Improving a minibinder against a bacterial terpene synthase

Target, a bacterial terpene synthase: MADQPFELPDFYVPHPARLNPHLESARAHDKRWAFEMEMIGPTKDGGPEIWSEAYFDGMDMAGLCAWAHPDTPGDRLDIVTDWYTWVFYFDDHFLALFKRTRDQQGAKAYLDRLMAFMPLDLSDPPQWTNPVERGLADLWQRTAPQMSMDWRKRFAVSTENLLVDCVWELDNIANDRIPNPIDYIGMRRKVGGAPWSAGLVEYTEGAEVPERVAHSRPLRVLRDTFSDGVHLRNDIFSYQRETQQEGEVNNGVLVMETFLGCDTQQAADTVSDIITSRLKQFENTVITELPPLFAEHRLLADEQIAVARYVKGLQDWQSGGHQWHLRSNRYMNENAPPMPGRRRGSRFLSGIGTGSIGLGGAHG

Starting binder: MDLEEFYDIFYDEEELEEILDYLSENGNENYVELLKEIIENYDEDDDDYEESMRILDVILEQIKKIKKDEDDDDDD

In silico complex, binder last:
Amino acid sequence: MADQPFELPDFYVPHPARLNPHLESARAHDKRWAFEMEMIGPTKDGGPEIWSEAYFDGMDMAGLCAWAHPDTPGDRLDIVTDWYTWVFYFDDHFLALFKRTRDQQGAKAYLDRLMAFMPLDLSDPPQWTNPVERGLADLWQRTAPQMSMDWRKRFAVSTENLLVDCVWELDNIANDRIPNPIDYIGMRRKVGGAPWSAGLVEYTEGAEVPERVAHSRPLRVLRDTFSDGVHLRNDIFSYQRETQQEGEVNNGVLVMETFLGCDTQQAADTVSDIITSRLKQFENTVITELPPLFAEHRLLADEQIAVARYVKGLQDWQSGGHQWHLRSNRYMNENAPPMPGRRRGSRFLSGIGTGSIGLGGAHG
Amino acid sequence: MDLEEFYDIFYDEEELEEILDYLSENGNENYVELLKEIIENYDEDDDDYEESMRILDVILEQIKKIKKDEDDDDDD
Repeated sequence: MADQPFELPDFYVPHPARLNPHLESARAHDKRWAFEMEMIGPTKDGGPEIWSEAYFDGMDMAGLCAWAHPDTPGDRLDIVTDWYTWVFYFDDHFLALFKRTRDQQGAKAYLDRLMAFMPLDLSDPPQWTNPVERGLADLWQRTAPQMSMDWRKRFAVSTENLLVDCVWELDNIANDRIPNPIDYIGMRRKVGGAPWSAGLVEYTEGAEVPERVAHSRPLRVLRDTFSDGVHLRNDIFSYQRETQQEGEVNNGVLVMETFLGCDTQQAADTVSDIITSRLKQFENTVITELPPLFAEHRLLADEQIAVARYVKGLQDWQSGGHQWHLRSNRYMNENAPPMPGRRRGSRFLSGIGTGSIGLGGAHG
Repeated sequence: MDLEEFYDIFYDEEELEEILDYLSENGNENYVELLKEIIENYDEDDDDYEESMRILDVILEQIKKIKKDEDDDDDD
């Protein structure tokens, strides 16, 4: 039996989780979209089946998004759910085609095409050649017209960084390299999935961080502390699967265990303490640094509200993401309640590809 | 900045030596190079430095806790 070799830490989760009332509609939409994009079942080109229907249902991306984005309207919940379905499919597609085969040249050719499907000027992209390109093109056209050029640029950077992350992770695996904890956390902070998720919070809240403060130190610290919390929480929940079943070296518990030469429980507890430290810095930054920032830049009332909605959205994501991690069929949380509207699954989905982009849960 | 200047700013000399000895005994010689990189890149306006130091403080406290537990086990 492949149980976790440690007890889950007592996580610091200071904000209550809330569930979006549009969950069931988002579930129905997400499944239709995933089939339309050919992400479920075999592809028409005879490529490998990345997701079975049962595996897709068990991951429950709509559940993740309904917990993470409890206040967003149903139409925006549908779109953000499709974005998370896309990114998890991208990660599993990349795993199957390039990580397991260690095909670095093929990986580069594949990744080099992707940003062309997110044209900042909304021009027509190239003809897509696989479900990842198709999904990305579809999502960009449904999302980007609603957003400013500043947001488009920032979100494109965070999406491009996901590609950098894929290369970095593949290189670590190919060389059996385990980074030190500071370099690992810092690299994940810059190129992991959580900065990308923070950009989607601006979308779901309907309120962009104003351009003149988007790159300020306080907003960067909020994004960084949020990102470290998300990535490291995922690493704790995914430790057994990633390190013992997939040969993954890019996991914060493994990194800490190796650096300290300690047992796995001590490593997991240390990673959890780092999460707590990062979240407390987040809270302190909100209280002590946002008011002077607002005054310094003379933010208007609606601009201050936009930043406040973003902050609340990041807090909601951490609390809701935690609930999804506890409940997802992907993790070995035997005493946790099931996802809303789902039966508790067993481990029947284990062994199908996993995400390593650090967004929490099966694929993130 | 060298390691001795680091002692003067961040930790007392004895405590830092105990941490470095622990890491060296466990085959993690890169601790000194990590500290040197953090110190050499010090910049009051560089938020990466402050964030790295906050994370490092958690790790160093865990090393001290592990060291204390080993000493307590040896007391009899």

All structures and binding effects here come from computation rather than measurement.

1. Problem: Weaker or stronger in prediction: the binder with p.Asp48Glu and p.Ile55Tyr? In its fourth helix, Asp48 forms a salt bridge with target Lys190, and Ile55 nestles against target Ile182, Ile185, Ile274 and Arg278. Solution: Weaker, by prediction. Glu48 keeps the bridge, but Tyr55 and the binder's Glu51 both lose their packing against Arg278. A bulky ring may fit poorly among these isoleucines.

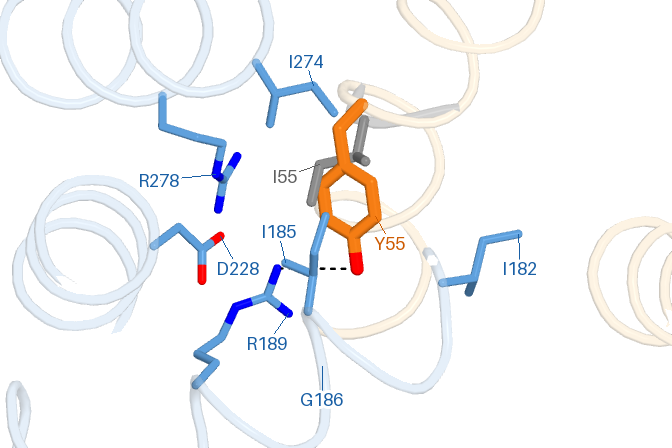
Position 55 with p.Ile55Tyr, old side chain gray and new orange, near target Ile182, Ile185, Ile274 and Arg278 in blue. Each close-up shows one of several predicted models, with close polar atoms joined by dashes; a bond that most other predictions lack is treated as absent in the text.

2. Problem: Does the p.Asp47Glu, p.Ile55His mutant lose predicted affinity? Loop residue Asp47 pairs with target Arg217 and Arg220, while Ile55 occupies the isoleucine patch. Solution: Yes, predicted affinity is lost. Glu47 keeps both salt bridges, though neighboring Glu50 loses its bridge to Arg217. His55 hydrogen-bonds to target Arg189 but leaves Ile274, possibly a poor trade on a greasy surface.

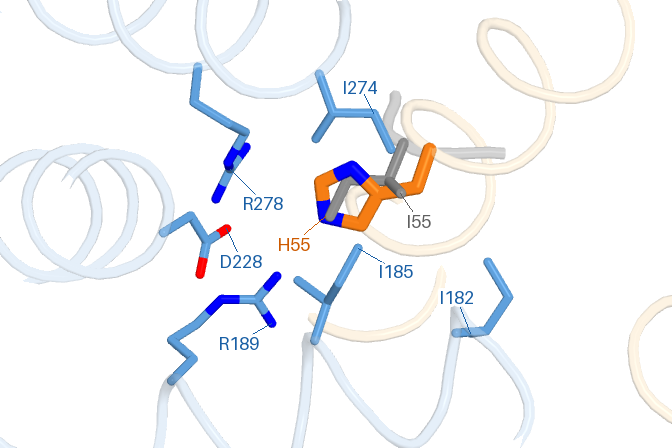
The p.Ile55His mutation near target Ile182, Ile185, Arg189 and Ile274.

3. Problem: If built, would the p.Tyr22His, p.Asn30Tyr mutant be expected to outbind the working design, still the starting binder? Tyr22, in helix two, hydrogen-bonds to the backbone of target Leu260; Asn30, in helix three, has no lasting target contact. Solution: Probably not; they'd be even. His22 only grazes Leu260, and Tyr30 only brushes target Asn180. The lost hydrogen bond seems dispensable.

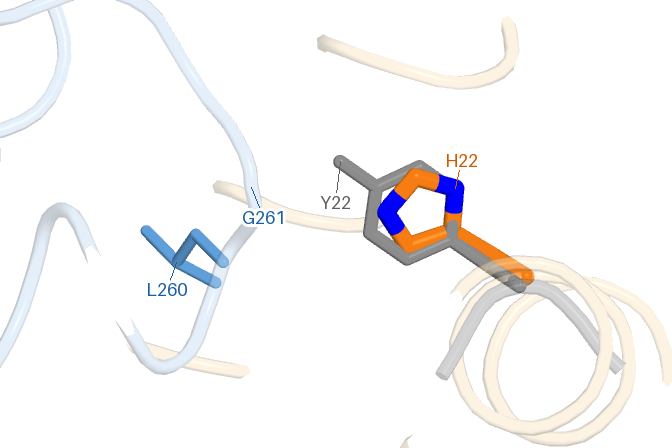
The p.Tyr22His mutation beside target Leu260 and Gly261.

4. Problem: Weaker or stronger in the model: the binder with p.Ile9Val and p.Asn28Val? Ile9, in helix one, makes no regular target contact; loop residue Asn28 hydrogen-bonds to the backbone of target Phe259. Solution: Weaker, as modelled, and the binder sits differently. Val9 stays off the interface, and Val28 merely skims target Leu260. Valine's side chain cannot hydrogen-bond, but either mutation could be behind the shift.

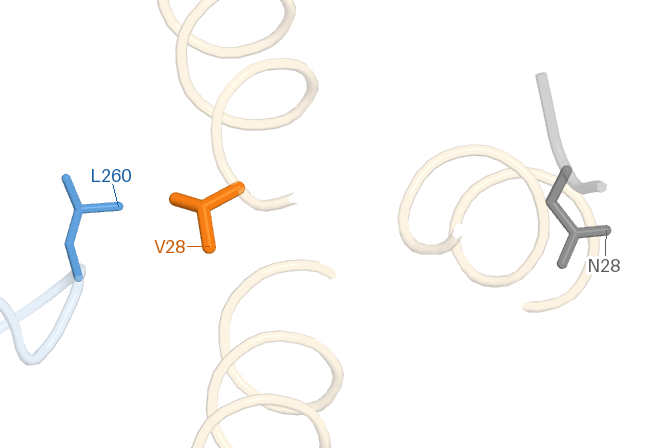
The p.Asn28Val mutation near target Leu260, with the old binder laid onto the new pose.

5. Problem: Does the p.Leu34Ala, p.Arg54Asp mutant lose computed affinity? Leu34, in helix three, rests against target Asn180, and Arg54, in helix four, against target Gln281. Solution: No, computed affinity is about preserved. Both replacements make only faint contact, and the binder's Asn28 loses its hydrogen bond. None of these interactions appears essential in this design.

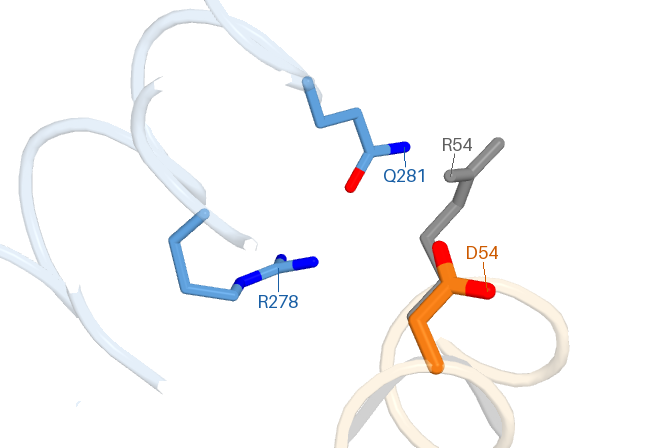
The p.Arg54Asp mutation beside target Arg278 and Gln281.

6. Problem: Would a binder built with p.Ile55Trp and p.Ile59Leu be expected to beat the working design? Ile55 lies on the isoleucine patch, and Ile59, a turn along, meets target Pro181, Met256 and Phe259. Solution: Probably not; predicted binding falls far short. No reliable bound arrangement emerges, so contacts cannot explain the result. Tryptophan may be too large, though Leu59 could share the blame.

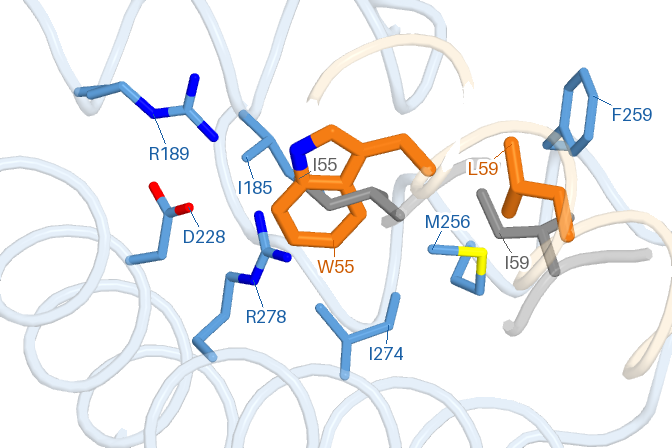
The p.Ile55Trp and p.Ile59Leu mutations near target Ile185, Met256, Phe259 and Ile274.

7. Problem: Weaker or stronger in prediction: the binder with p.Phe10Val and p.Glu51His? Phe10, in helix one, has no steady hold on the target. Glu51, in helix four, pairs with target Arg189, Arg220 and Arg278 but also lies near the acidic Asp224 and Asp228. Solution: Stronger, by prediction, and this becomes the working design. His51 fits against Arg189 and hydrogen-bonds to Asp224 and Arg278. Relieving charge repulsion plausibly outweighs the lost salt bridges, although Val10, still off the interface, may contribute.

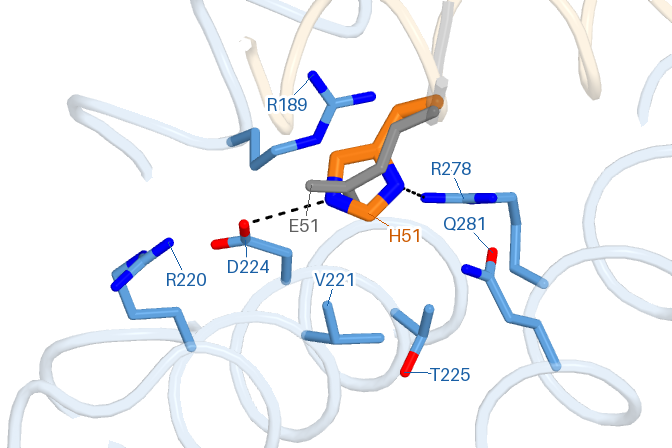
The p.Glu51His mutation among target Arg189, Arg220, Asp224 and Arg278.

8. Problem: Does the p.Tyr31Trp, p.Glu50Leu mutant lose predicted affinity? Tyr31, in helix three, leans on target Phe259; Glu50, in helix four, forms a salt bridge with target Arg217. Solution: No, predicted affinity holds about level, and neither mutation is kept. Trp31 retains the packing and adds a hydrogen bond to the Phe259 backbone, while Leu50 gives up the bridge. The effects may cancel, or both may be small.

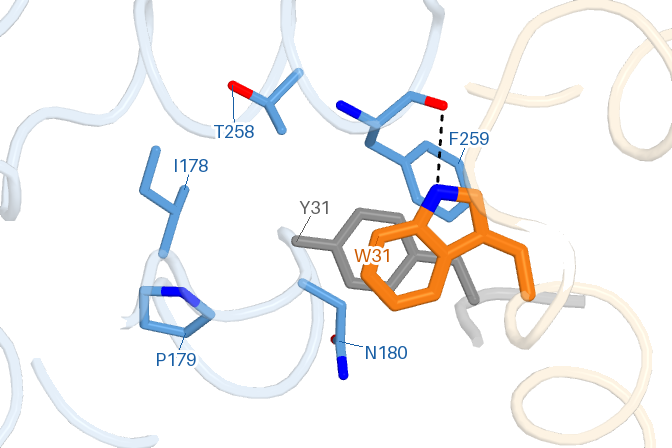
The p.Tyr31Trp mutation near target Asn180, Thr258 and Phe259.

9. Problem: If built, would the p.Tyr22Glu, p.Ser52Met mutant be expected to outbind the working design? Tyr22 hydrogen-bonds to the target's Leu260 backbone, and Ser52, in helix four, touches target Ile182. Solution: Most likely, yes, and both mutations carry forward. Glu22 makes no lasting contact, while Met52 stays against Ile182. A longer, nonpolar side chain may cover that isoleucine better, though its contribution is not isolated.

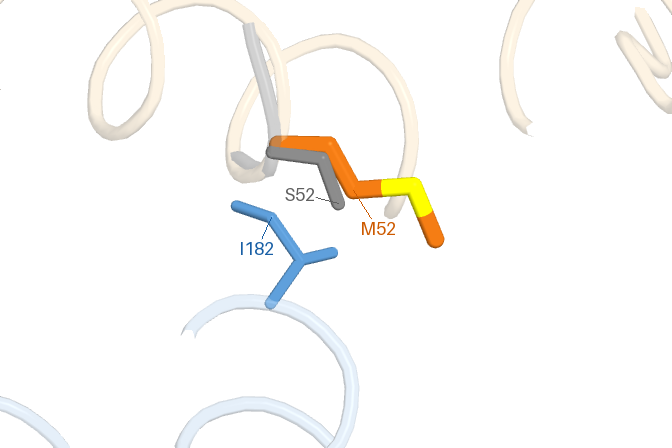
The p.Ser52Met mutation beside target Ile182.

10. Problem: Weaker or stronger in the model: the binder with p.Tyr11Lys and p.Asp47Glu? Tyr11, in helix one, lacks steady target contact; Asp47 now pairs with target Arg220. Solution: Much weaker, as modelled, with no trustworthy placement of the binder. Glutamate preserves the charge at 47, so Lys11 may be disturbing the binder's own fold, but no contacts confirm this.

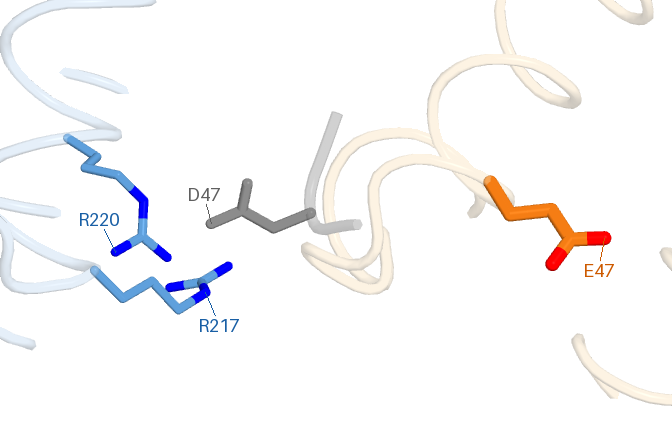
The p.Asp47Glu mutation near target Arg217 and Arg220, with the mutant laid onto the earlier design's pose.

11. Problem: Does the p.Asp47Asn, p.Val58Ile mutant lose computed affinity? Asp47 bridges to target Arg220, and Val58, in helix four, sits against target Asp273 and Ile274. Solution: Yes, computed affinity drops. Ile58 keeps the same partners, while neutral Asn47 only brushes Arg220 and its neighbors. The missing salt bridge is the likelier cause.

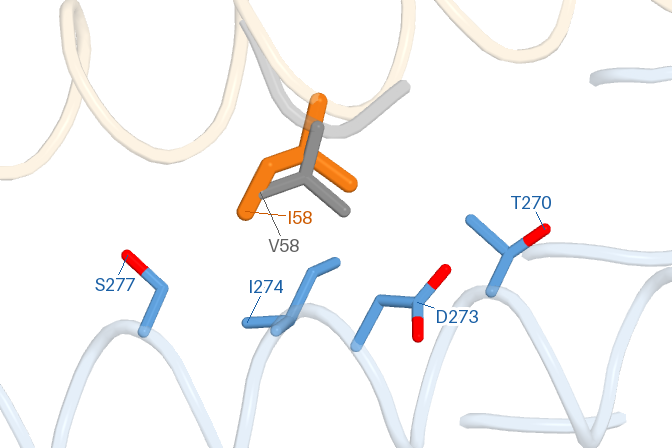
The p.Val58Ile mutation near target Thr270, Asp273, Ile274 and Ser277.

12. Problem: Would a binder built with p.Leu34Val and p.Ile55Phe be expected to beat the working design? Leu34 now reaches target Asn180, Ile182 and Phe259; Ile55 contacts target Ile182, Ile185 and Ile274. Solution: Probably not; predicted binding falls far short. Val34 loses Ile182, and Phe55 trades Ile185 for Pro181. Together they appear to loosen the hydrophobic packing.

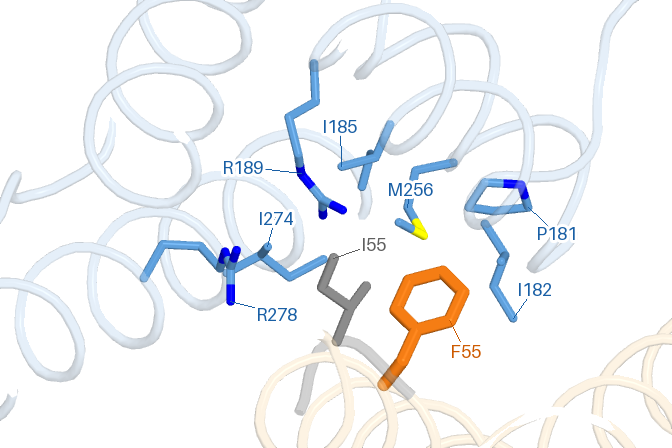
The p.Ile55Phe mutation among target Pro181, Ile182, Ile185 and Ile274.

13. Problem: Weaker or stronger in prediction: the binder with p.Ile55Leu and p.Ile63Gln? Ile55 covers the isoleucine patch, and Ile63, further along helix four, meets target Leu260. Solution: Weaker, by prediction. Both replacements keep their partners, so contacts alone do not explain it. Leucine's different branching, or polar glutamine against Leu260, may fit less well.

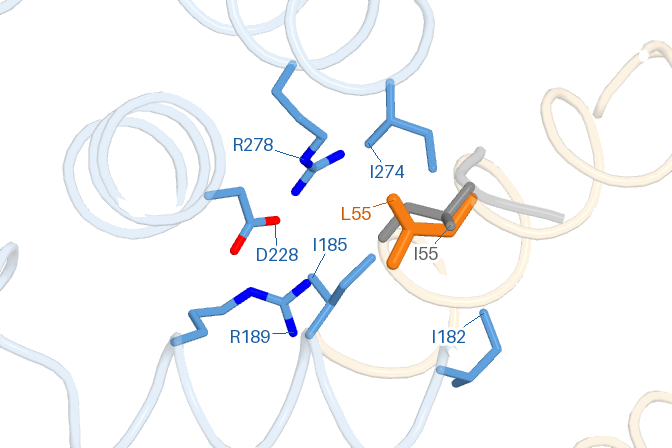
The p.Ile55Leu mutation near target Ile182, Ile185 and Ile274.

14. Problem: Does the p.Leu34Lys, p.Arg54Phe mutant lose predicted affinity? Leu34 touches target Asn180, Ile182 and Phe259, and Arg54 touches target Gln281. Solution: Yes, predicted affinity falls sharply. Lys34 retains only Phe259, Phe54 moves to target Ser277, and the binder's Val58 loses Asp273. Since alanine and aspartate were tolerated here in the starting binder, the trouble may be a charge beside nonpolar surface, an awkward ring, or the changed context.

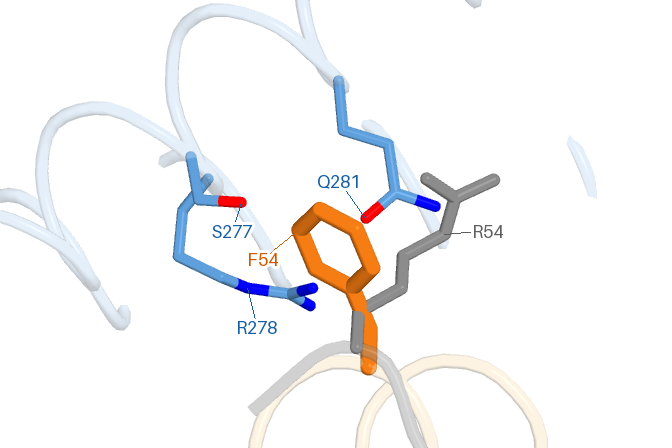
The p.Arg54Phe mutation near target Ser277, Arg278 and Gln281.

15. Problem: If built, would the p.Asp47Glu, p.Ile66Met mutant be expected to outbind the working design? Asp47 pairs with target Arg220, and Ile66, late in helix four, touches target Gln266. Solution: Most likely, yes, and both mutations are kept. Glu47 holds the salt bridge and also lies against Arg220, while Met66 adds the target's loop residue Cys262. Extra reach may help at either site. Glu47 also appeared in mutants 2 and 10, which suggests their losses involved its companion mutations.

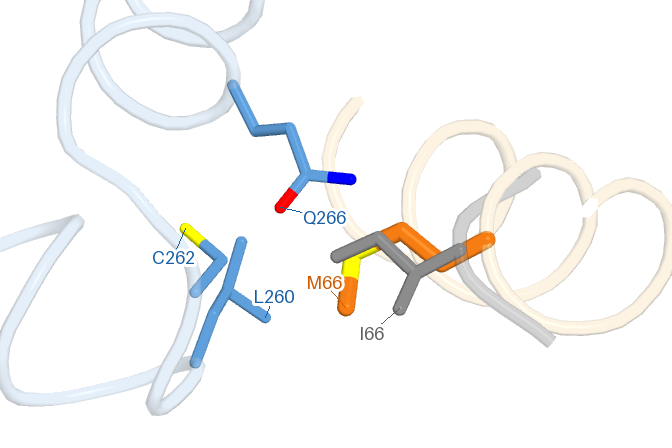
The p.Ile66Met mutation near target Leu260, Cys262 and Gln266.

Mutant 15 is the best design, with a confidently modelled interface and far better predicted binding than the start. It carries p.Phe10Val, p.Tyr22Glu, p.Asp47Glu, p.Glu51His, p.Ser52Met and p.Ile66Met.

Final binder: MDLEEFYDIVYDEEELEEILDELSENGNENYVELLKEIIENYDEDDEDYEHMMRILDVILEQIKKMKKDEDDDDDD

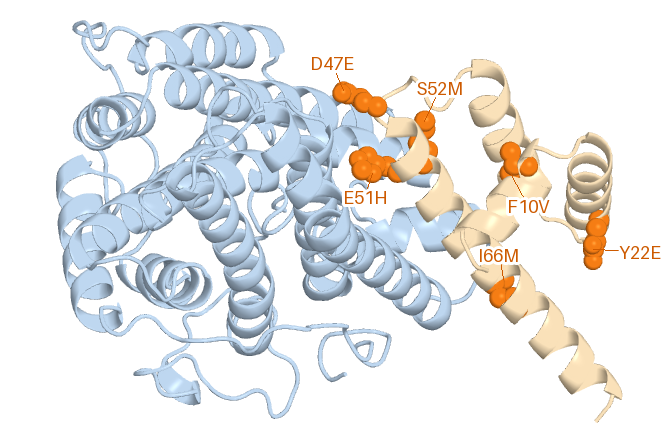
The final complex, with the target pale blue, the binder pale orange and side chains that differ from the start as orange spheres.

The predictions favor a binder whose fourth helix lays aliphatic side chains along the target's hydrophobic surface: Met52 and Ile55 at Ile182, Val58 at Ile274, Ile59 at Pro181 and Met256, Ile63 at Leu260, and Met66 at Cys262. Helix three supports them, with an aromatic residue at 31 against Phe259 and leucine at 34 reaching Ile182. At the charged end, they favor an acid at 47 for Arg220 and histidine at 51, which can hydrogen-bond to both Asp224 and Arg278.

They disfavor replacing Ile55, especially with a ring: every mutant that changes it fares worse. Neutralizing position 47, or introducing lysine at 11 or 34, also accompanies weaker predicted binding. Because the mutations all come in pairs, each of these single-position preferences remains an inference.